Biochemist: The target is a polymerase beta nucleotidyltransferase domain-containing protein from the Microgenomates group: MFNFSATEQKLLQSSGVDGLILFGSQAQGAAGTASDFDVLVVGKKNGKIYDLIYDLLAEKINRLADIDIVFAGNAPLELKHHAIKYGQVLYQNHPAVFADFKQQTMLELADFAPYRAMFARATLARINP

The starting antibody Fv, numbered sequentially along its heavy (H:) and light (L:) chains, is: VH: EVQLVESGGGLVQPGGSLRLSCAASGFSMGLFIINWVRQAPGKGLEWVGQIDNRKDSFTTHYAESVKGRFTISRDDSKNSLYLQMNSLKTEDTAVYYCARSRRVVSEGVYWGQGTTVTVSS VL: DIVMTQTPLSLSVTPGQPASISCKSSQSLLNVFGKTLLNWVLQKPGQSPQRLIYEVSNRASGVPDRFSGSGSGTDFTLKISRVEAEDVGVYYCMQTYEFFTFGQGTKLEIK

Predicted complex (target, then binder):
Amino acid sequence: MFNFSATEQKLLQSSGVDGLILFGSQAQGAAGTASDFDVLVVGKKNGKIYDLIYDLLAEKINRLADIDIVFAGNAPLELKHHAIKYGQVLYQNHPAVFADFKQQTMLELADFAPYRAMFARATLARINP
Amino acid sequence: EVQLVESGGGLVQPGGSLRLSCAASGFSMGLFIINWVRQAPGKGLEWVGQIDNRKDSFTTHYAESVKGRFTISRDDSKNSLYLQMNSLKTEDTAVYYCARSRRVVSEGVYWGQGTTVTVSS
Amino acid sequence: DIVMTQTPLSLSVTPGQPASISCKSSQSLLNVFGKTLLNWVLQKPGQSPQRLIYEVSNRASGVPDRFSGSGSGTDFTLKISRVEAEDVGVYYCMQTYEFFTFGQGTKLEIK
Repeated sequence: MFNFSATEQKLLQSSGVDGLILFGSQAQGAAGTASDFDVLVVGKKNGKIYDLIYDLLAEKINRLADIDIVFAGNAPLELKHHAIKYGQVLYQNHPAVFADFKQQTMLELADFAPYRAMFARATLARINP
Repeated sequence: EVQLVESGGGLVQPGGSLRLSCAASGFSMGLFIINWVRQAPGKGLEWVGQIDNRKDSFTTHYAESVKGRFTISRDDSKNSLYLQMNSLKTEDTAVYYCARSRRVVSEGVYWGQGTTVTVSS
Repeated sequence: DIVMTQTPLSLSVTPGQPASISCKSSQSLLNVFGKTLLNWVLQKPGQSPQRLIYEVSNRASGVPDRFSGSGSGTDFTLKISRVEAEDVGVYYCMQTYEFFTFGQGTKLEIK
């Protein structure tokens, strides 16, 4: 899809963004002409970081599409699961960020196992796996 | 490529109304801040107003000199923006540009070619 | 409102000689991400404004390297190392930190 330049990566790093993961139909190559760009932010929620990420993504999108930015701390567990399974890492502050996020999400899924199938079916019906 | 094309300029009498259009191509207007800037004959550039991006709920802002008389609106189906100008004064005579900007990161401002408004009795 | 003050307002330069334009902002233009949102635009005769320099010192695409921007705090400078005939026009500094405001413009002419 796209990559951030070295300058953009430095700006993300200095602003406290740990990681960015593209998920949903854009990450799986199934995007229609009006599909949203769904991006998961690994790191603490911060309104200033939201503005930065929005601006950076807006420049990289060359067609009519909306941008949907979700912070991992506010994301439903099934969206995090989908992001680690099918998502594309756009940026990580250091090599372990995605691996650590994946490990934490898998631990949370194990704790939530009795309800996982019910939520996964509802979520996946909206996201073409 | 990014393009902005203004239209709708013309001659109007003081107290009259006129609607300018700004059509965008090569990008989605709703993802960016779109500004109106004007330039009176022989004068410098003056910001008129803006509409914020979708993230900021398309909030509009206006220079004090036009507040209450000018209104910015949008039509997503045409990727277009409008400047409704009411109660026009001779000092509103200018070339009107639309201009694309971003909130926190910049690669400079993209400008249209302008449309001329003349307010004269 | 952020006031931008530009000097000189008119500049007449022999071709091949340097030119320098100063711009002062009434307040800091530094955002929380460490970017100073000071821009230079050029308006050639009969044309719309065009991007020249953004974020104090970055040349826009297609701008010759004889153009350079610098500055710190609230004081900014545009320099042209060797003025050419195609450089004639009006130069504006502008801030994009909070809406837009512009300097008064500097008209560059060839002697």

Structural biologist: All structures and outcomes here are computational predictions about the interface, not measurements.

Biochemist: What does H:S28N + L:V32Q do?

Structural biologist: H:Ser28 rests against the target's Leu64, and L:Val32 against its Lys48. The calculation favors this variant, making it the reference. H:Asn28 keeps Leu64, touches target Arg63, and hydrogen-bonds to the backbone of Arg63 and Ala65, while L:Gln32 stays on Lys48. Elsewhere, the H:Lys55 backbone bonds to target Tyr54, and L:Phe33 reaches target Ile49. Asparagine's amide probably suits the loop's exposed backbone, though neither swap is tested alone.

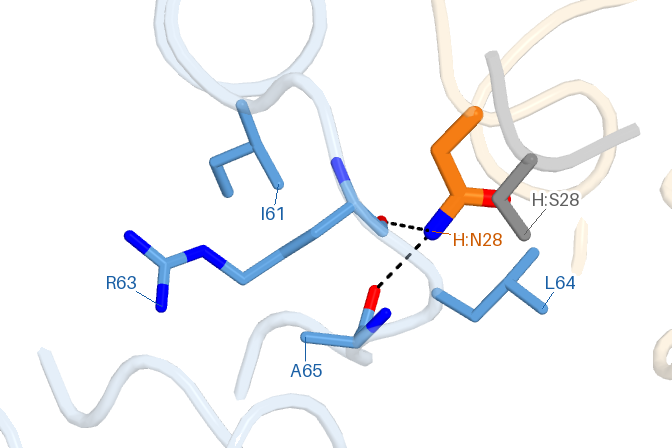
H:S28N beside target Arg63, Leu64 and Ala65, with the old side chain gray, the new one orange and target residues blue. In every panel, a dashed line is a polar contact in that particular model; the discussion ignores those that don't recur across predictions.

Biochemist: How about H:D56H + L:Q32V?

Structural biologist: H:Asp56 lies near the like-charged target Asp51, and L:Gln32 touches target Lys48. The pair is strongly disfavored, and no reliable binding arrangement emerges. Removing a charge repulsion might be expected to help, so the contacts don't explain this result.

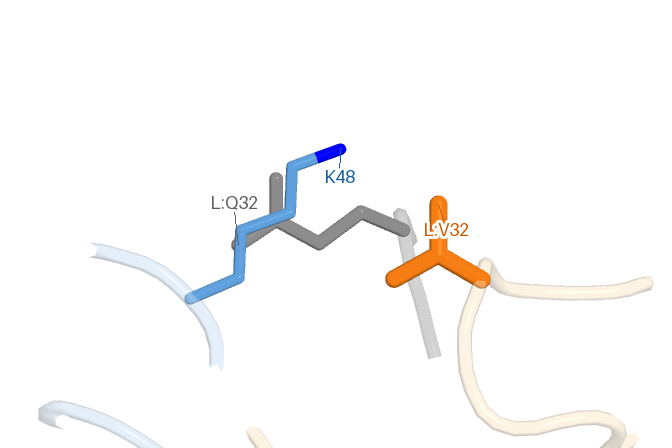
L:Q32V beside target Lys48.

Biochemist: And H:N28Y + H:N53F?

Structural biologist: H:Asn28 bonds to the target loop's backbone, and H:Asn53 leans on target Tyr54. This variant is disfavored. H:Tyr28 touches target Leu64 and Ala65 without those hydrogen bonds, and H:Phe53 finds no lasting contact. H:Lys55 loses target Tyr50 and Asp51, although H:Arg54 picks up Asp51 and Tyr54. The bulky rings may disrupt a well-matched set of polar contacts.

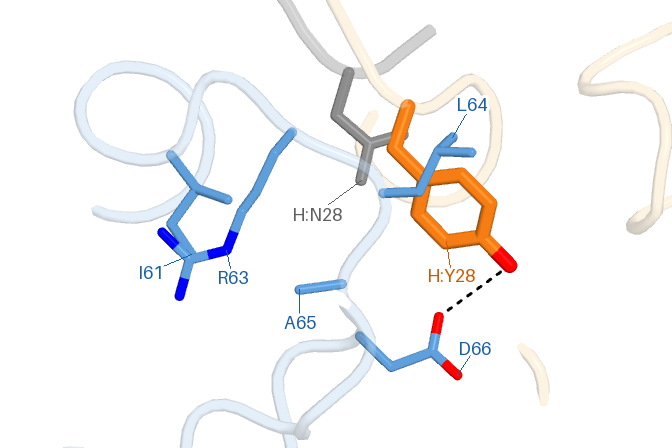
H:N28Y beside target Arg63, Leu64 and Ala65.

Biochemist: What happens with L:Q32V + L:K35L?

Structural biologist: L:Gln32 sits against target Lys48, and L:Lys35 against target Leu11. The pair is favored by the calculation and joins H:S28N in the new reference. Both positions keep their partners, but leucine plausibly makes a better neighbor for nonpolar Leu11 than charged lysine does. The swaps aren't separated here, though valine's acceptability suggests that H:D56H caused the earlier setback.

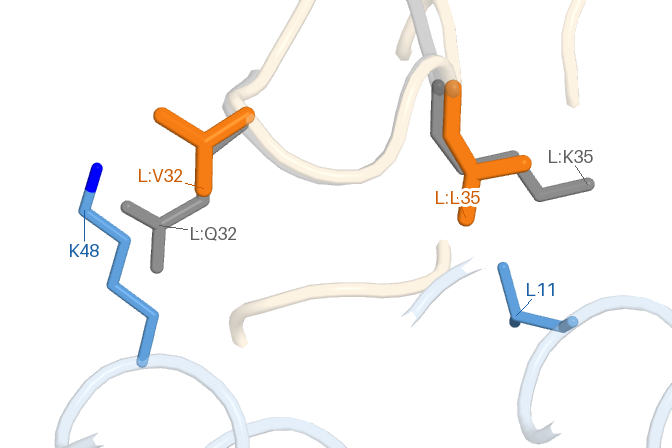
L:Q32V + L:K35L beside target Leu11 and Lys48.

Biochemist: What about H:R54K + H:R100G?

Structural biologist: Both arginines form salt bridges, H:Arg54 with target Asp66 and H:Arg100 with target Glu59. The calculation strongly disfavors the change and cannot place the antibody with confidence. Lysine keeps the charge with less reach, while glycine removes the side chain altogether, so both bridges may suffer.

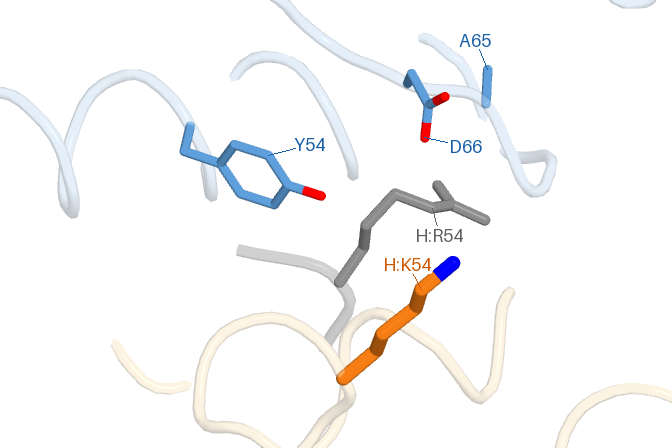
H:R54K beside target Tyr54, Ala65 and Asp66.

Biochemist: How does H:F32M + L:F33L fare?

Structural biologist: H:Phe32 touches target Ala58, while L:Phe33 spans target Ser15, Lys48, Ile49 and Leu52. The variant is disfavored. H:Met32 keeps Ala58 and adds target Glu59, but L:Leu33 loses Ser15 and Ile49, and H:Leu31 slips off target Tyr54. Leucine probably cannot cover this helical surface as a broad ring does, though either swap could contribute.

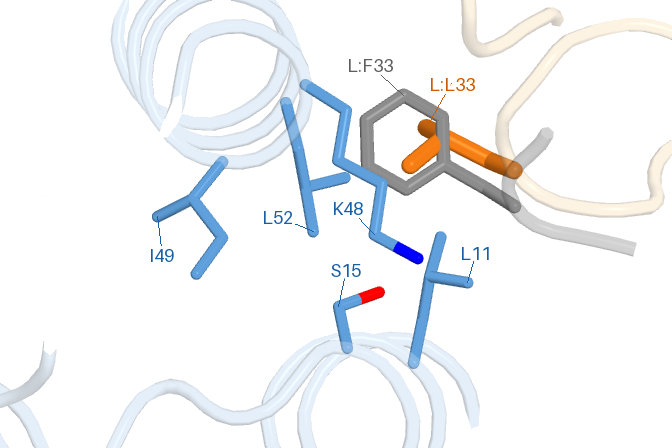
L:F33L beside target Ser15, Lys48, Ile49 and Leu52.

Biochemist: And H:L31F + H:K55G?

Structural biologist: H:Leu31 nestles among target Tyr54, Ala58, Ile61 and Ile67. H:Lys55 lies along target Tyr50 and Tyr54 and forms a salt bridge with Asp51. This combination is heavily disfavored. H:Phe31 keeps leucine's partners and adds target Ala65 and Asp66, but H:Gly55 offers only a backbone hydrogen bond to Tyr54, and H:Asn28 loses its bond to Ala65. The ring's extra contacts apparently cannot make up for those losses.

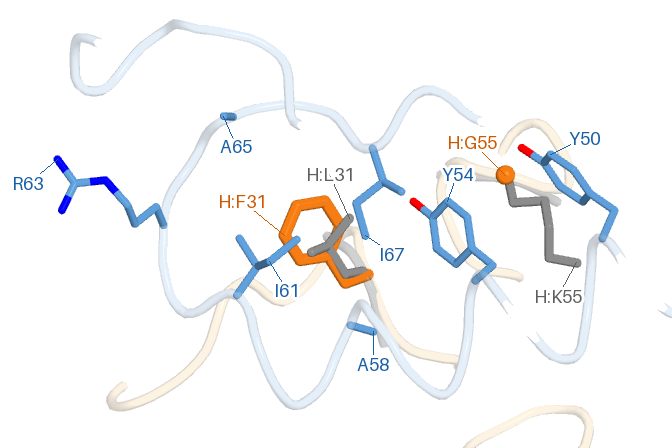
H:L31F + H:K55G beside target Tyr50, Tyr54, Ala58, Ile61 and Ile67.

Biochemist: What comes of H:L31I + H:R54F?

Structural biologist: H:Leu31 occupies that nonpolar patch, and H:Arg54 pairs with target Asp66. The calculation disfavors these swaps. H:Ile31 touches only target Ala58 and Glu59, while H:Phe54 lies on target Leu64, Ala65 and Asp66 with no salt bridge. H:Asn28 loses its bonds to target Arg63 and Ala65 but gains one to Asn62, and H:Arg102 gains a bridge to target Asp55. Isoleucine branches closer to the backbone and may fit the patch poorly, while phenylalanine cannot complement an acid.

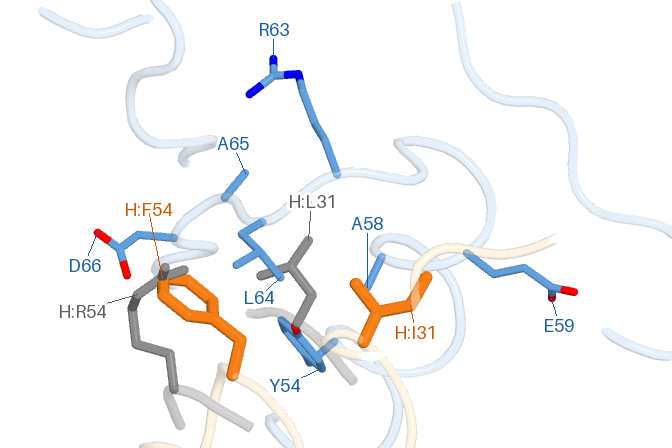
H:L31I + H:R54F beside target Ala58, Glu59, Leu64, Ala65 and Asp66.

Biochemist: How about H:L31K + H:R100P?

Structural biologist: H:Leu31 sits in the same patch, and H:Arg100 bridges to target Glu59. The variant is strongly disfavored, leaving no trustworthy model of the complex. Lysine would bring charge into greasy surroundings, and proline removes the bridging group and may bend its loop.

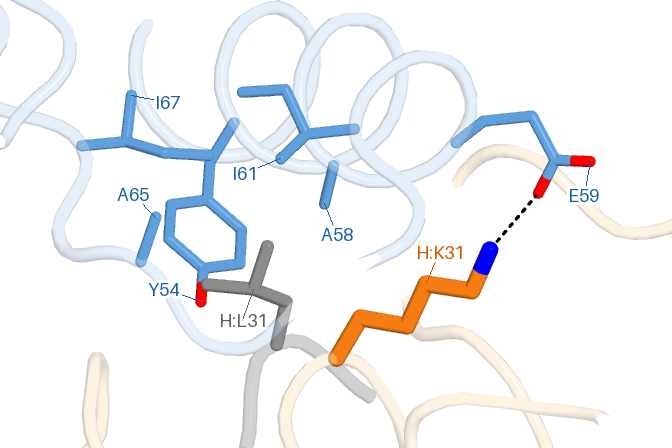
H:L31K beside target Tyr54, Ala58, Ile61 and Ile67.

Biochemist: What does H:N28E + H:K55V do?

Structural biologist: H:Asn28 bonds to the backbone of target Arg63 and Ala65, and H:Lys55 meets target Tyr50, Asp51 and Tyr54. The calculation sharply disfavors the pair, and the antibody's placement is uncertain. Glutamate's side chain cannot donate hydrogen bonds as an amide does, and valine lacks lysine's length and charge. Either could matter.

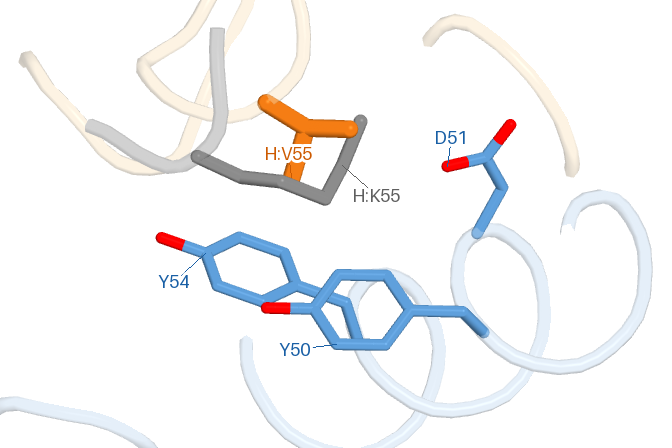
H:K55V beside target Tyr50, Asp51 and Tyr54.

Biochemist: And H:F27V + H:F32Y?

Structural biologist: The H:Phe27 backbone hydrogen-bonds to target Asn62, and H:Phe32 rests on target Ala58. This one is disfavored. H:Tyr32 adds a bond to Ala58's backbone, but H:Val27 only grazes target Ile61, Arg63 and Leu64. H:Asn28 also loses Arg63, and H:Leu31 loses Ile61, suggesting that their shared loop shifts at a cost exceeding the new bond's worth.

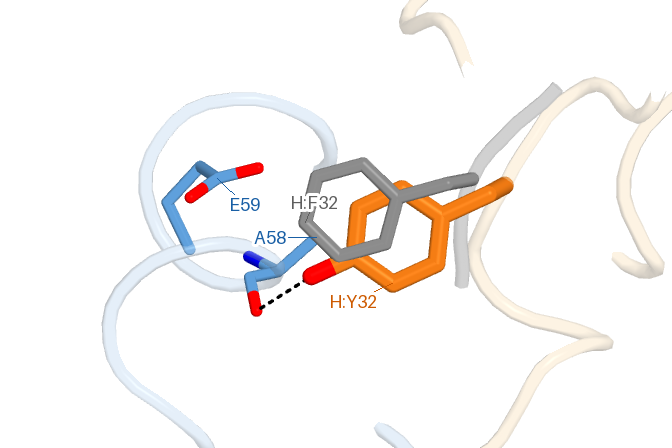
H:F32Y beside target Ala58 and Glu59.

Biochemist: What happens with H:K55P + L:E98D?

Structural biologist: H:Lys55 pairs with target Asp51 beside Tyr50 and Tyr54, whereas L:Glu98 has no consistent target partner. The variant is strongly disfavored by the calculation. H:Pro55 still touches both tyrosines but loses Asp51, H:Asn53 leaves Tyr54, and L:Asp98 remains unengaged. The missing salt bridge and proline's constrained backbone are the likelier causes.

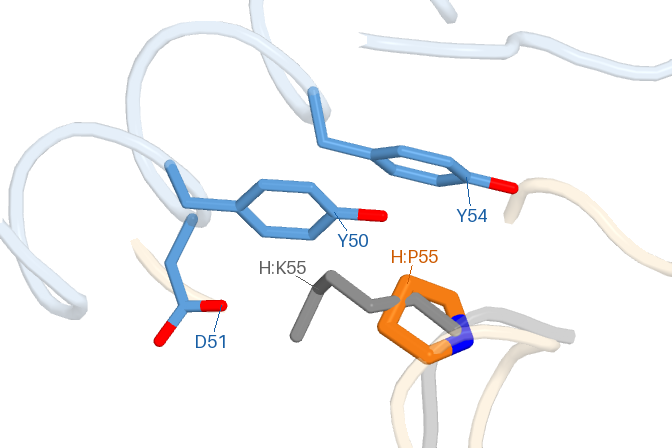
H:K55P beside target Tyr50, Asp51 and Tyr54.

Biochemist: How does H:R102H + H:V105W fare?

Structural biologist: H:Arg102 lies against target Asp55 and Glu59, bonding to Asp55's backbone, while H:Val105 just brushes target Leu11, Asp55 and Leu56. The calculation heavily disfavors this pair and yields no dependable arrangement. Histidine may be too short to replace arginine, and tryptophan may crowd the helices.

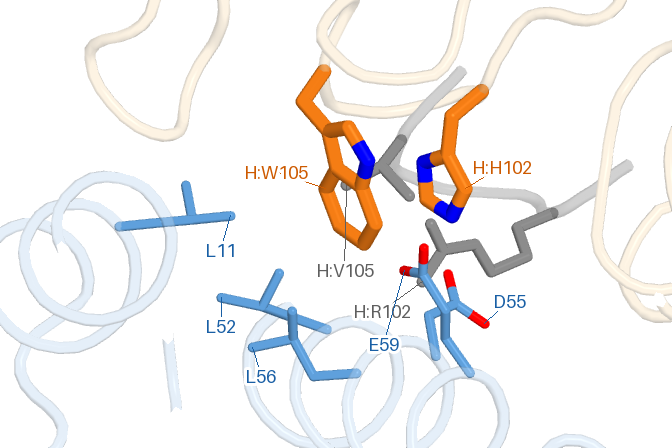
H:R102H + H:V105W beside target Leu11, Asp55, Leu56 and Glu59.

Biochemist: What about H:F27T + H:R100Y?

Structural biologist: H:Phe27 bonds through its backbone to target Asn62, and H:Arg100 pairs with target Glu59. The variant is strongly disfavored, with no convincing bound structure. Every variant replacing H:Arg100 behaves this way, which suggests its salt bridge matters, although each also carries another swap.

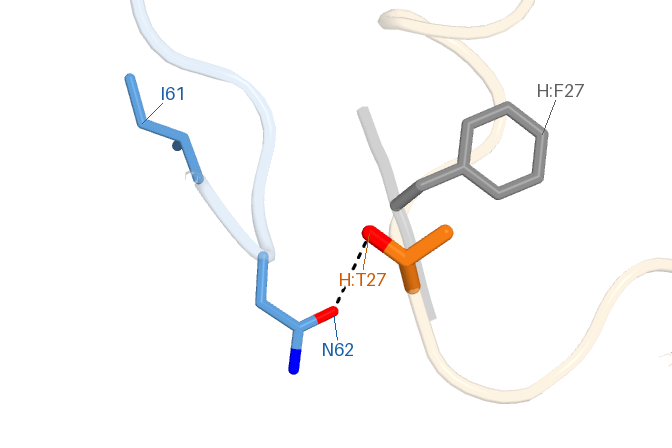
H:F27T beside target Ile61 and Asn62.

Biochemist: Which design ranks highest overall?

Structural biologist: The reference carrying H:S28N + L:K35L, with L:Val32 back as it began. It is strongly favored over the start, and its interface is predicted with moderate confidence. Its sequence is: VH: EVQLVESGGGLVQPGGSLRLSCAASGFNMGLFIINWVRQAPGKGLEWVGQIDNRKDSFTTHYAESVKGRFTISRDDSKNSLYLQMNSLKTEDTAVYYCARSRRVVSEGVYWGQGTTVTVSS VL: DIVMTQTPLSLSVTPGQPASISCKSSQSLLNVFGLTLLNWVLQKPGQSPQRLIYEVSNRASGVPDRFSGSGSGTDFTLKISRVEAEDVGVYYCMQTYEFFTFGQGTKLEIK

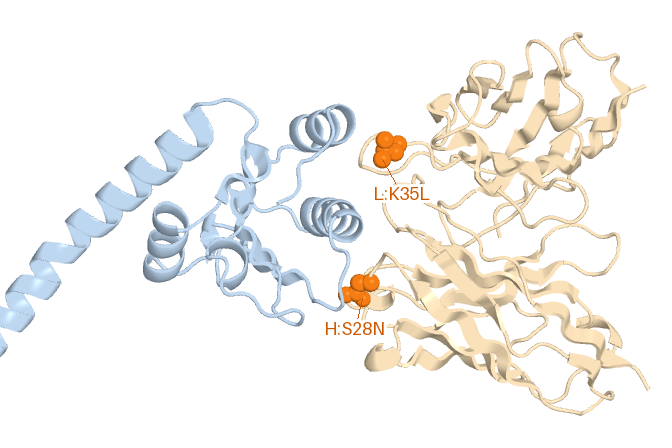
The final complex, with the target pale blue, the binder pale orange and the H:S28N + L:K35L side chains as orange spheres.

Biochemist: So what does this target want from a binder?

Structural biologist: The predictions favor long, positive side chains facing the target's acids: H:Arg54 at Asp66, H:Lys55 at Asp51, and H:Arg100 and H:Arg102 around Glu59. The backbones of H:Arg103 and H:Val104 hold target Asp55, and a small amide at H:Asn28 suits the target loop's backbone.

They also favor well-fitted nonpolar groups: H:Leu31 in the target patch around Ile61, H:Phe32 on Ala58, a broad ring at L:Phe33 across Ile49 and Leu52, and L:Leu35 against Leu11. The paired swaps leave individual contributions uncertain, but the predictions argue against removing those positive charges, reshaping or charging H:Leu31, or adding bulk at the expense of hydrogen bonds and salt bridges.